Biochemist: The target is a bacterial putative Se/S carrier protein-like domain-containing protein: MRYIATFYSHFGAIRFKNEAHSSVTSIELMPVPRNLSSSCGTCARFEAPDDYTYQCDESGEVEQVVRETDNGFEQIYSST

The starting nanobody, numbered sequentially along its chain, is: QVQLQESGGGLVQAGGSLRLSCAASGTTARVLADGWYRQAPGKQREWVAGIFSDGSTYYADFVKGRFTISRDNAKNTVFLQMNSLKPEDTAVYYCNRAIRLDGLYLSPWGKGTQVTVSS

Predicted complex (target, then binder):
Amino acid sequence: MRYIATFYSHFGAIRFKNEAHSSVTSIELMPVPRNLSSSCGTCARFEAPDDYTYQCDESGEVEQVVRETDNGFEQIYSST
Amino acid sequence: QVQLQESGGGLVQAGGSLRLSCAASGTTARVLADGWYRQAPGKQREWVAGIFSDGSTYYADFVKGRFTISRDNAKNTVFLQMNSLKPEDTAVYYCNRAIRLDGLYLSPWGKGTQVTVSS
Repeated sequence: MRYIATFYSHFGAIRFKNEAHSSVTSIELMPVPRNLSSSCGTCARFEAPDDYTYQCDESGEVEQVVRETDNGFEQIYSST
Repeated sequence: QVQLQESGGGLVQAGGSLRLSCAASGTTARVLADGWYRQAPGKQREWVAGIFSDGSTYYADFVKGRFTISRDNAKNTVFLQMNSLKPEDTAVYYCNRAIRLDGLYLSPWGKGTQVTVSS
């Protein structure tokens, strides 16, 4: 399954990529897609198992995590 | 208001070293991370190195062990030690800080310092 994480700042993207769990693969930092709301213009696109869940860390830098679907995005985590 | 001021840039021969400093002043806020970025003429600004509140450090691939980011919390200052400099490192270097203040995320920039590496 393909996922996208968005961040409040570029630092969140850098940390996410460097500290990804072993179940997360194919991480790419890229511009945020037009149809996805984000505070920071950089997001992380990655592969993970279908049952992947995101656990918020103490920094709070991850704004949301969405699963890519045929019809767009399904939000699986939001910081708000 | 948080203000960032870079210093330590200048002209240096290839293979030389420089130490950049970023002095932060203003309101006390929760600091999440500090970083160095650079922008060469006609190019987009690119990330160089970062240091997070827990002390973790990360570097862009092109650094290849030549630069070291560090922080002195007592002086509220972030450093970038730049060794084995190459002409392609020529750029304006900026510091950036990620902070959380009253529930808001802010990421102010410094004004930049020029680094010029001659062959």

Structural biologist: All structures and binding effects here are computed from a model's assessment of the interface, not measured.

Biochemist: Is D102G with Y105H likely to make the binder stickier?

Structural biologist: Yes, likely stickier, so this becomes the parent. In CDR3, His105 still rests against target Tyr8 but loses tyrosine's hydrogen bond to the target's Gly60 backbone. Position 102 has no lasting contact either way, while binder Leu32 newly meets target Glu61. Neither replacement can be credited alone.

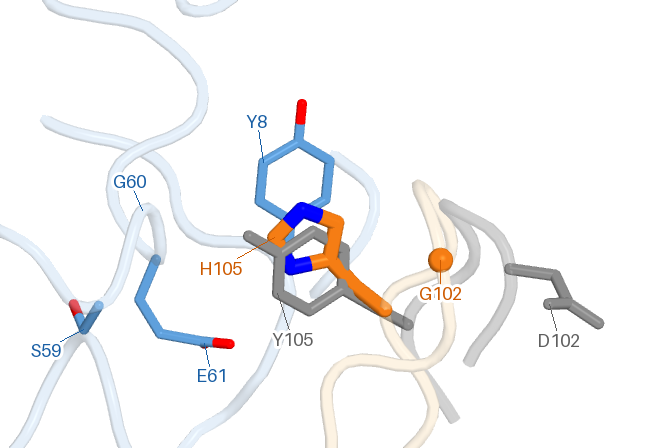
Y105H and D102G near target Tyr8, Gly60 and Glu61, with old side chains gray, new ones orange and target residues blue. Throughout, dashed lines are the polar contacts of just the one model drawn; the text goes by what most predictions agree on, which may be fewer bonds.

Biochemist: True or false: L32M with D54I makes it a weaker binder.

Structural biologist: True, it is predicted to be weaker, and the parent stays. In CDR1, Met32 leans on target Ser59 instead of Glu61. In CDR2, uncharged Ile54 cannot keep aspartate's salt bridge with target Arg15. Either change could be responsible.

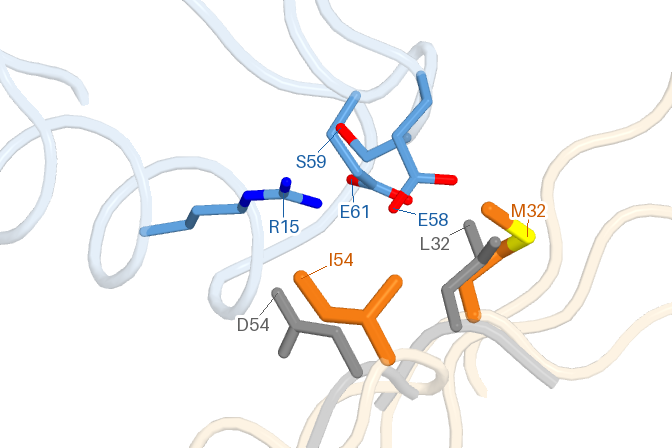
L32M and D54I with target Arg15, Ser59 and Glu61.

Biochemist: Would a variant with D54Q and S56D lose grip?

Structural biologist: Yes, its predicted grip loosens. Gln54 also gives up the salt bridge to target Arg15, and Asp56 puts a negative charge beside target Glu19, probably causing repulsion. Neither is kept.

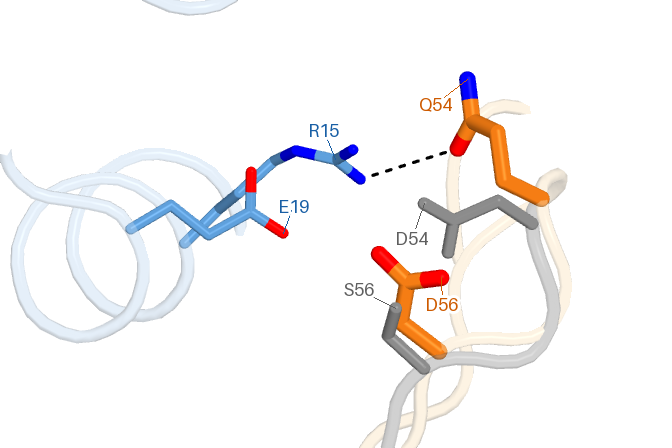
D54Q and S56D with target Arg15 and Glu19.

Biochemist: What does F52W with S56R do to the strength of the complex?

Structural biologist: It strengthens the modelled complex, and both carry forward. Trp52 keeps phenylalanine's contacts with target Phe11 and Arg15, and its larger ring also reaches Ile14 on that helix. Where serine only grazed the target, Arg56 forms a salt bridge with Glu19 and lies against Arg15 despite their like charges. These gains seem to outweigh binder Arg100 losing a hydrogen bond to the target's Ser59 backbone.

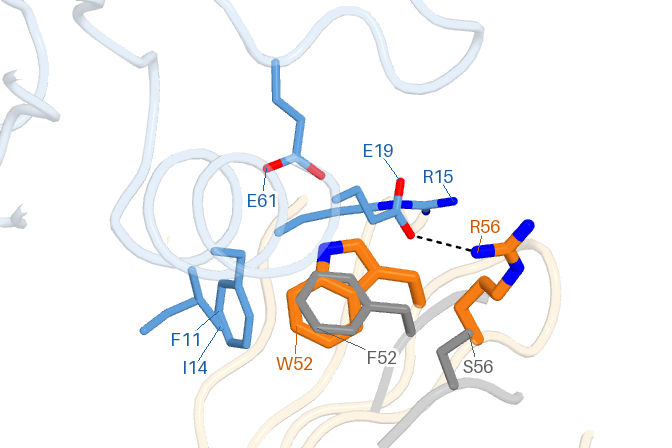
F52W and S56R with target Phe11, Ile14, Arg15 and Glu19.

Biochemist: Are D54N and L104R likely to make it stickier?

Structural biologist: Yes, likely stickier, giving a new parent. Asn54 loses the salt bridge to target Arg15, so that bridge is evidently dispensable here. Position 104 has no lasting contact before or after. Binder Arg56 comes off target Arg15, but framework Tyr37 now touches target Phe11, and binder Trp52 hydrogen-bonds to Phe11's backbone. Better seating around Phe11 may explain the gain.

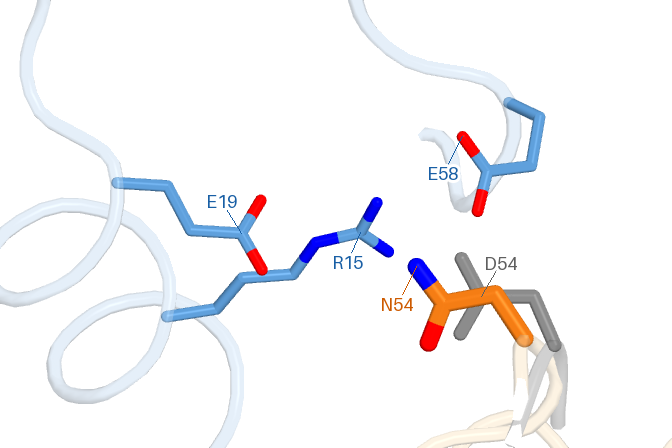
D54N with target Arg15, Glu19 and Glu58.

Biochemist: True or false: G35W with W52F weakens binding.

Structural biologist: True, predicted binding is far weaker, with no reliable placement on the target. Binder Gly35 lies just beside target Phe11, where tryptophan may not fit, and Phe52 lacks the ring nitrogen that can donate a hydrogen bond. The parent stays.

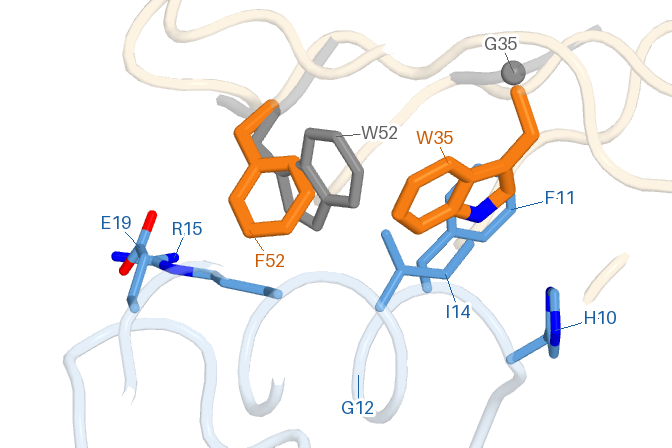
G35W and W52F, overlaid on the parent's pose, with target His10, Phe11 and Ile14.

Biochemist: Would R100S with H105P cost it grip?

Structural biologist: Yes, the predicted grip loosens greatly, so both are dropped. Ser100 loses arginine's light touch on target Ser59 and Gly60, and Pro105 leaves target Tyr8. The binder shifts: its Arg104 takes over at Tyr8, but its Trp52 loses the backbone hydrogen bond and its Asn96 comes off target Phe11. Proline may be reshaping CDR3.

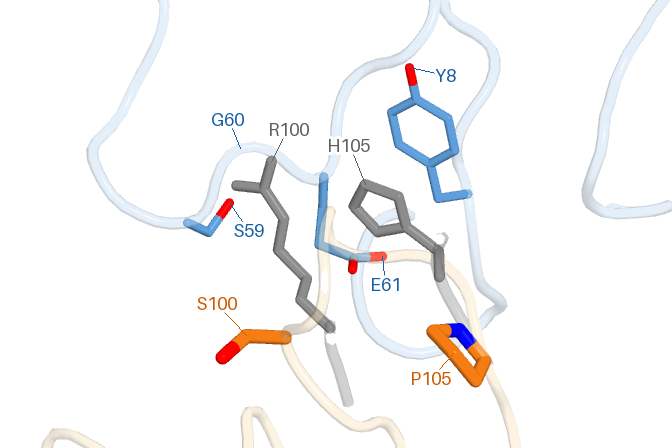
R100S and H105P with target Tyr8, Ser59 and Gly60.

Biochemist: What do R97I and A98G do to the complex?

Structural biologist: They weaken it sharply in the prediction, leaving no credible arrangement, and are discarded. In the parent's CDR3, Arg97 brushes target Phe11 and Ala98 presses against it. Glycine removes that methyl group and may make the loop too flexible.

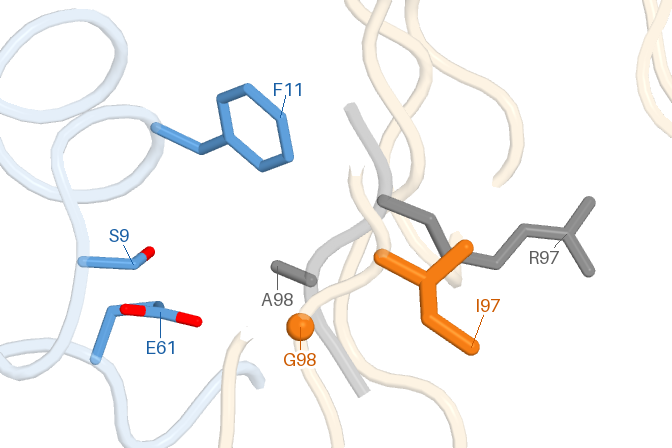
R97I and A98G with target Ser9 and Phe11.

Biochemist: Is A33S with W52F likely to be stickier?

Structural biologist: No, likely far less sticky, with no dependable binding position. Binder Ala33 and Trp52 both touch target Phe11. Serine brings a polar group to that nonpolar ring, while phenylalanine covers less surface than tryptophan. The parent is unchanged.

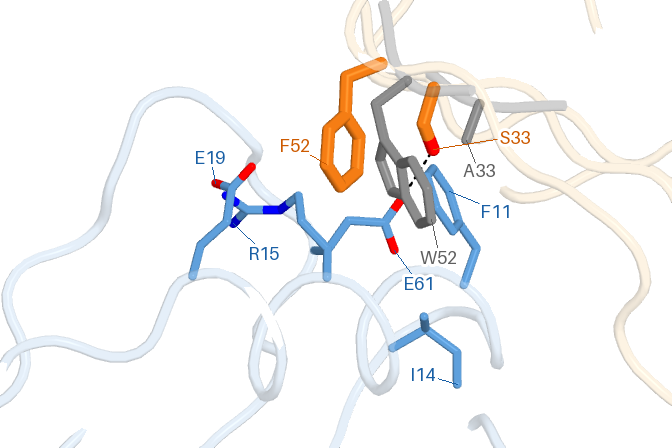
A33S and W52F with target Phe11, Ile14 and Arg15.

Biochemist: True or false: W52D with Y58L makes a weaker binder.

Structural biologist: True, far weaker by prediction, and its placement is uncertain. Asp52 puts a small charged group where a ring covered target Phe11 and Ile14. The parent's Tyr58, in CDR2, lies against target Asn18 and Glu19 and hydrogen-bonds to the latter, which leucine's side chain cannot do. Neither stays.

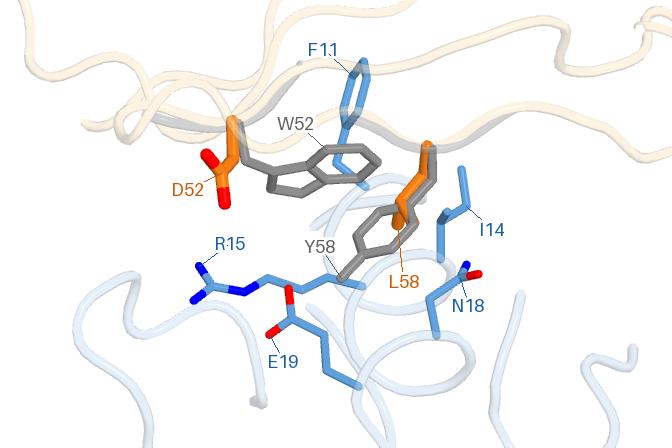
W52D and Y58L, overlaid on the parent's pose, with target Phe11, Ile14, Asn18 and Glu19.

Biochemist: Would the D34K and R56K variant lose grip?

Structural biologist: Yes, severely in the model, which finds no convincing fit, so the parent stands. Binder Asp34 only grazes target Phe11, and by now Arg56 only grazes target Glu19. Those contacts don't explain the loss, though reversing the charge at 34 might disturb the binder itself.

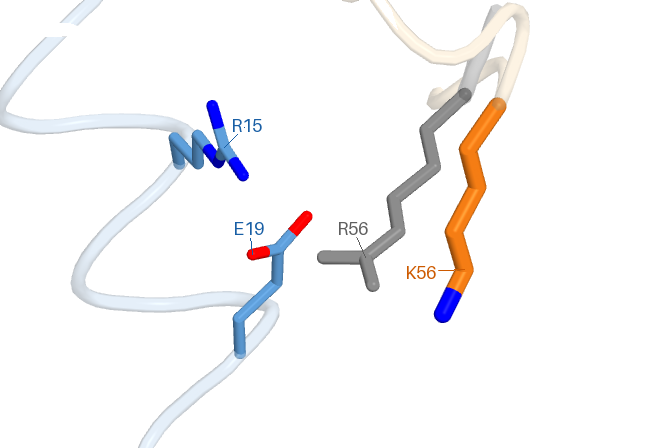
R56K, overlaid on the parent's pose, with target Arg15 and Glu19.

Biochemist: How do A98P and R100K affect the complex's strength?

Structural biologist: They weaken the predicted complex and are not kept. Pro98 retains alanine's contact with target Phe11, Lys100 loses the faint touch on target Ser59 and Gly60, and binder His105 gains a hydrogen bond to Gly60's backbone. The contacts offer no clear cause.

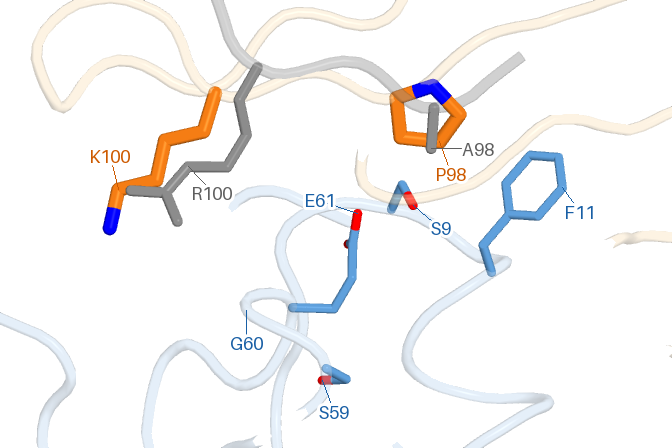
A98P and R100K with target Phe11, Ser59 and Gly60.

Biochemist: Are Y58F and S107G likely to make it stickier?

Structural biologist: No, likely much less sticky, without a trustworthy docking. Phe58 lacks the hydroxyl that presumably bonds to target Glu19. That is a plausible cause, but CDR3's Ser107, which skims target Ser9, changes too. The parent stays.

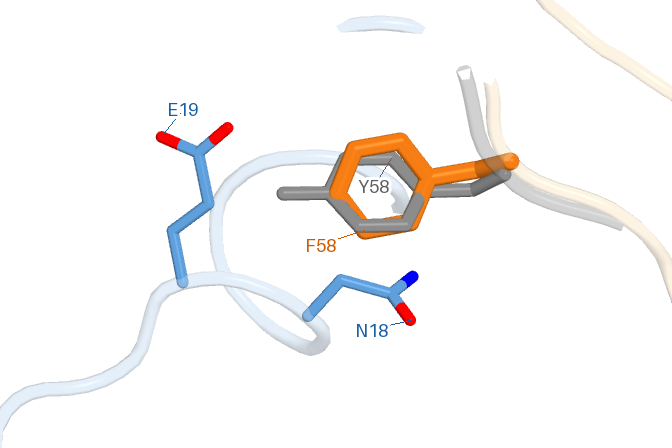
Y58F, overlaid on the parent's pose, with target Asn18 and Glu19.

Biochemist: True or false: D34S with G35R weakens binding.

Structural biologist: True, predicted binding falls steeply, and no clear complex emerges. Both original binder residues lightly touch target Phe11. Arginine at 35, like tryptophan earlier, may crowd that spot, though neither is tested alone. The pair is dropped.

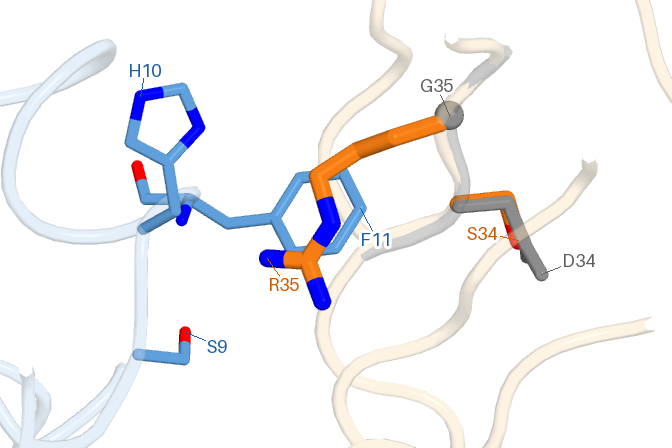
D34S and G35R, overlaid on the parent's pose, with target His10 and Phe11.

Biochemist: Would W52D with R56K loosen its grip?

Structural biologist: Yes, drastically in the prediction, with no reliable position left. Lys56 preserves the positive charge near target Glu19, so I suspect Asp52, which strips away the ring covering target Phe11, Ile14 and Arg15. Neither carries forward.

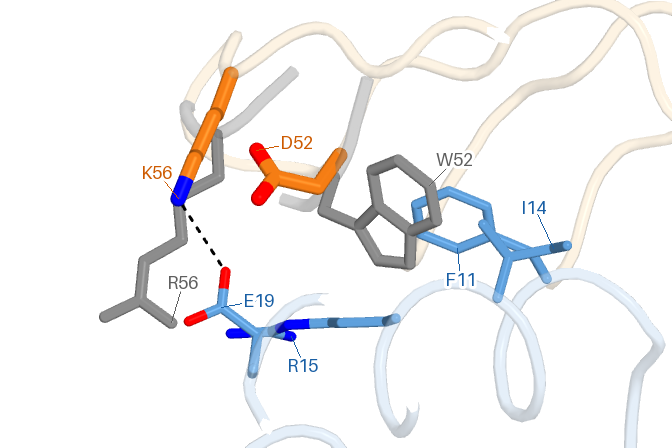
W52D and R56K with target Phe11, Ile14, Arg15 and Glu19.

Biochemist: What do L32R and N96Y do to the complex?

Structural biologist: They greatly weaken the modelled complex, leaving its geometry unresolved. Binder Leu32 rests on target Glu61, and binder Asn96 on target Phe11. Arginine could in principle pair with Glu61, but tyrosine may be too bulky beside Phe11. The parent remains.

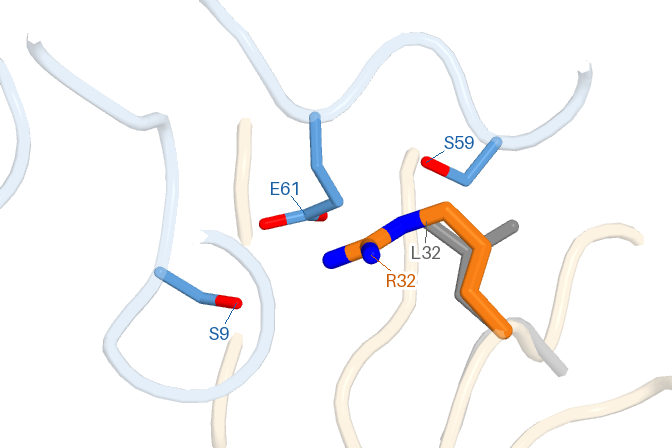
L32R, overlaid on the parent's pose, with target Ser59 and Glu61.

Biochemist: Is A33V with N54W likely to be stickier?

Structural biologist: No, likely far less sticky, with no convincing placement, so both are dropped. Valine adds branching where binder Ala33 already meets target Phe11. Tryptophan brings a large ring where binder Asn54 skims the target's charged Arg15, Glu19 and Glu58. Either could fit poorly.

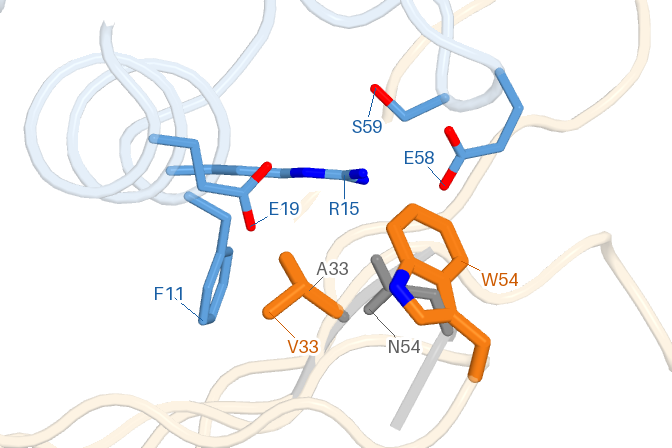
A33V and N54W, overlaid on the parent's pose, with target Phe11, Arg15, Glu19 and Glu58.

Biochemist: True or false: R56P with Y58Q makes a weaker binder.

Structural biologist: True, it is predicted to be far weaker and cannot be placed reliably. Pro56 removes the charge near target Glu19 and may distort CDR2. Gln58 can hydrogen-bond but lacks the ring that lay against target Asn18 and Glu19. The parent stays.

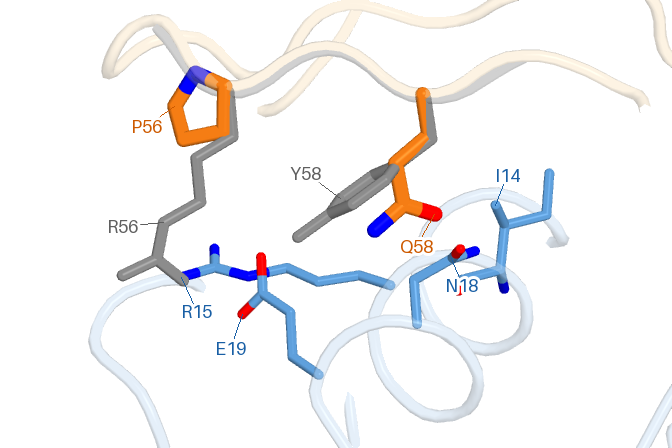
R56P and Y58Q, overlaid on the parent's pose, with target Asn18 and Glu19.

Biochemist: Which design is best overall?

Structural biologist: The one carrying F52W, D54N, S56R, D102G, L104R and Y105H. Its predicted binding is far better than the starting design's, though confidence in the interface is only moderate. Its sequence is: QVQLQESGGGLVQAGGSLRLSCAASGTTARVLADGWYRQAPGKQREWVAGIWSNGRTYYADFVKGRFTISRDNAKNTVFLQMNSLKPEDTAVYYCNRAIRLGGRHLSPWGKGTQVTVSS

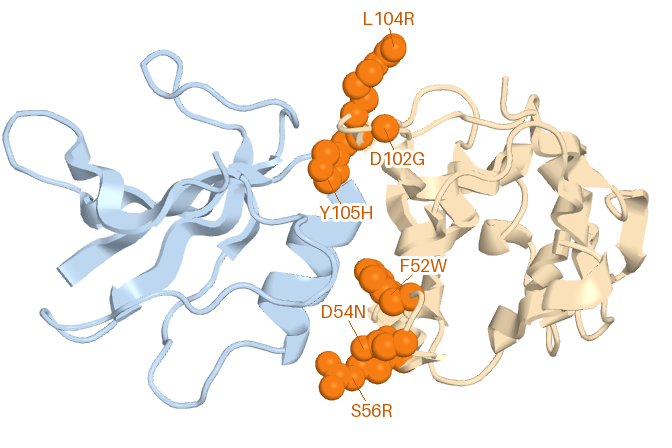
The final complex, with the target pale blue, the binder pale orange and side chains that differ from the start as orange spheres.

Biochemist: What does this target want from a binder?

Structural biologist: The predictions favor a close fit around the target's helical His10, Phe11 and Ile14. The binder supplies aromatic Tyr37, Trp47 and Trp52, with compact Ala33, Gly35, Asn96 and Ala98 around Phe11. Farther along, they favor binder Tyr58, with ring and hydroxyl, at target Asn18 and Glu19, alongside neutral, polar Asn54 and positive Arg56. At the target's loops, binder His105 offers a ring to Tyr8, Leu32 offers nonpolar surface to Glu61, and Arg30 hydrogen-bonds to the Glu58 backbone.

Since every replacement comes paired, individual preferences remain inferences. The predictions argue against enlarging the small residues around target Phe11, shrinking binder Trp52, replacing binder Tyr58, placing negative charge beside target Glu19, or introducing proline into the contacting loops.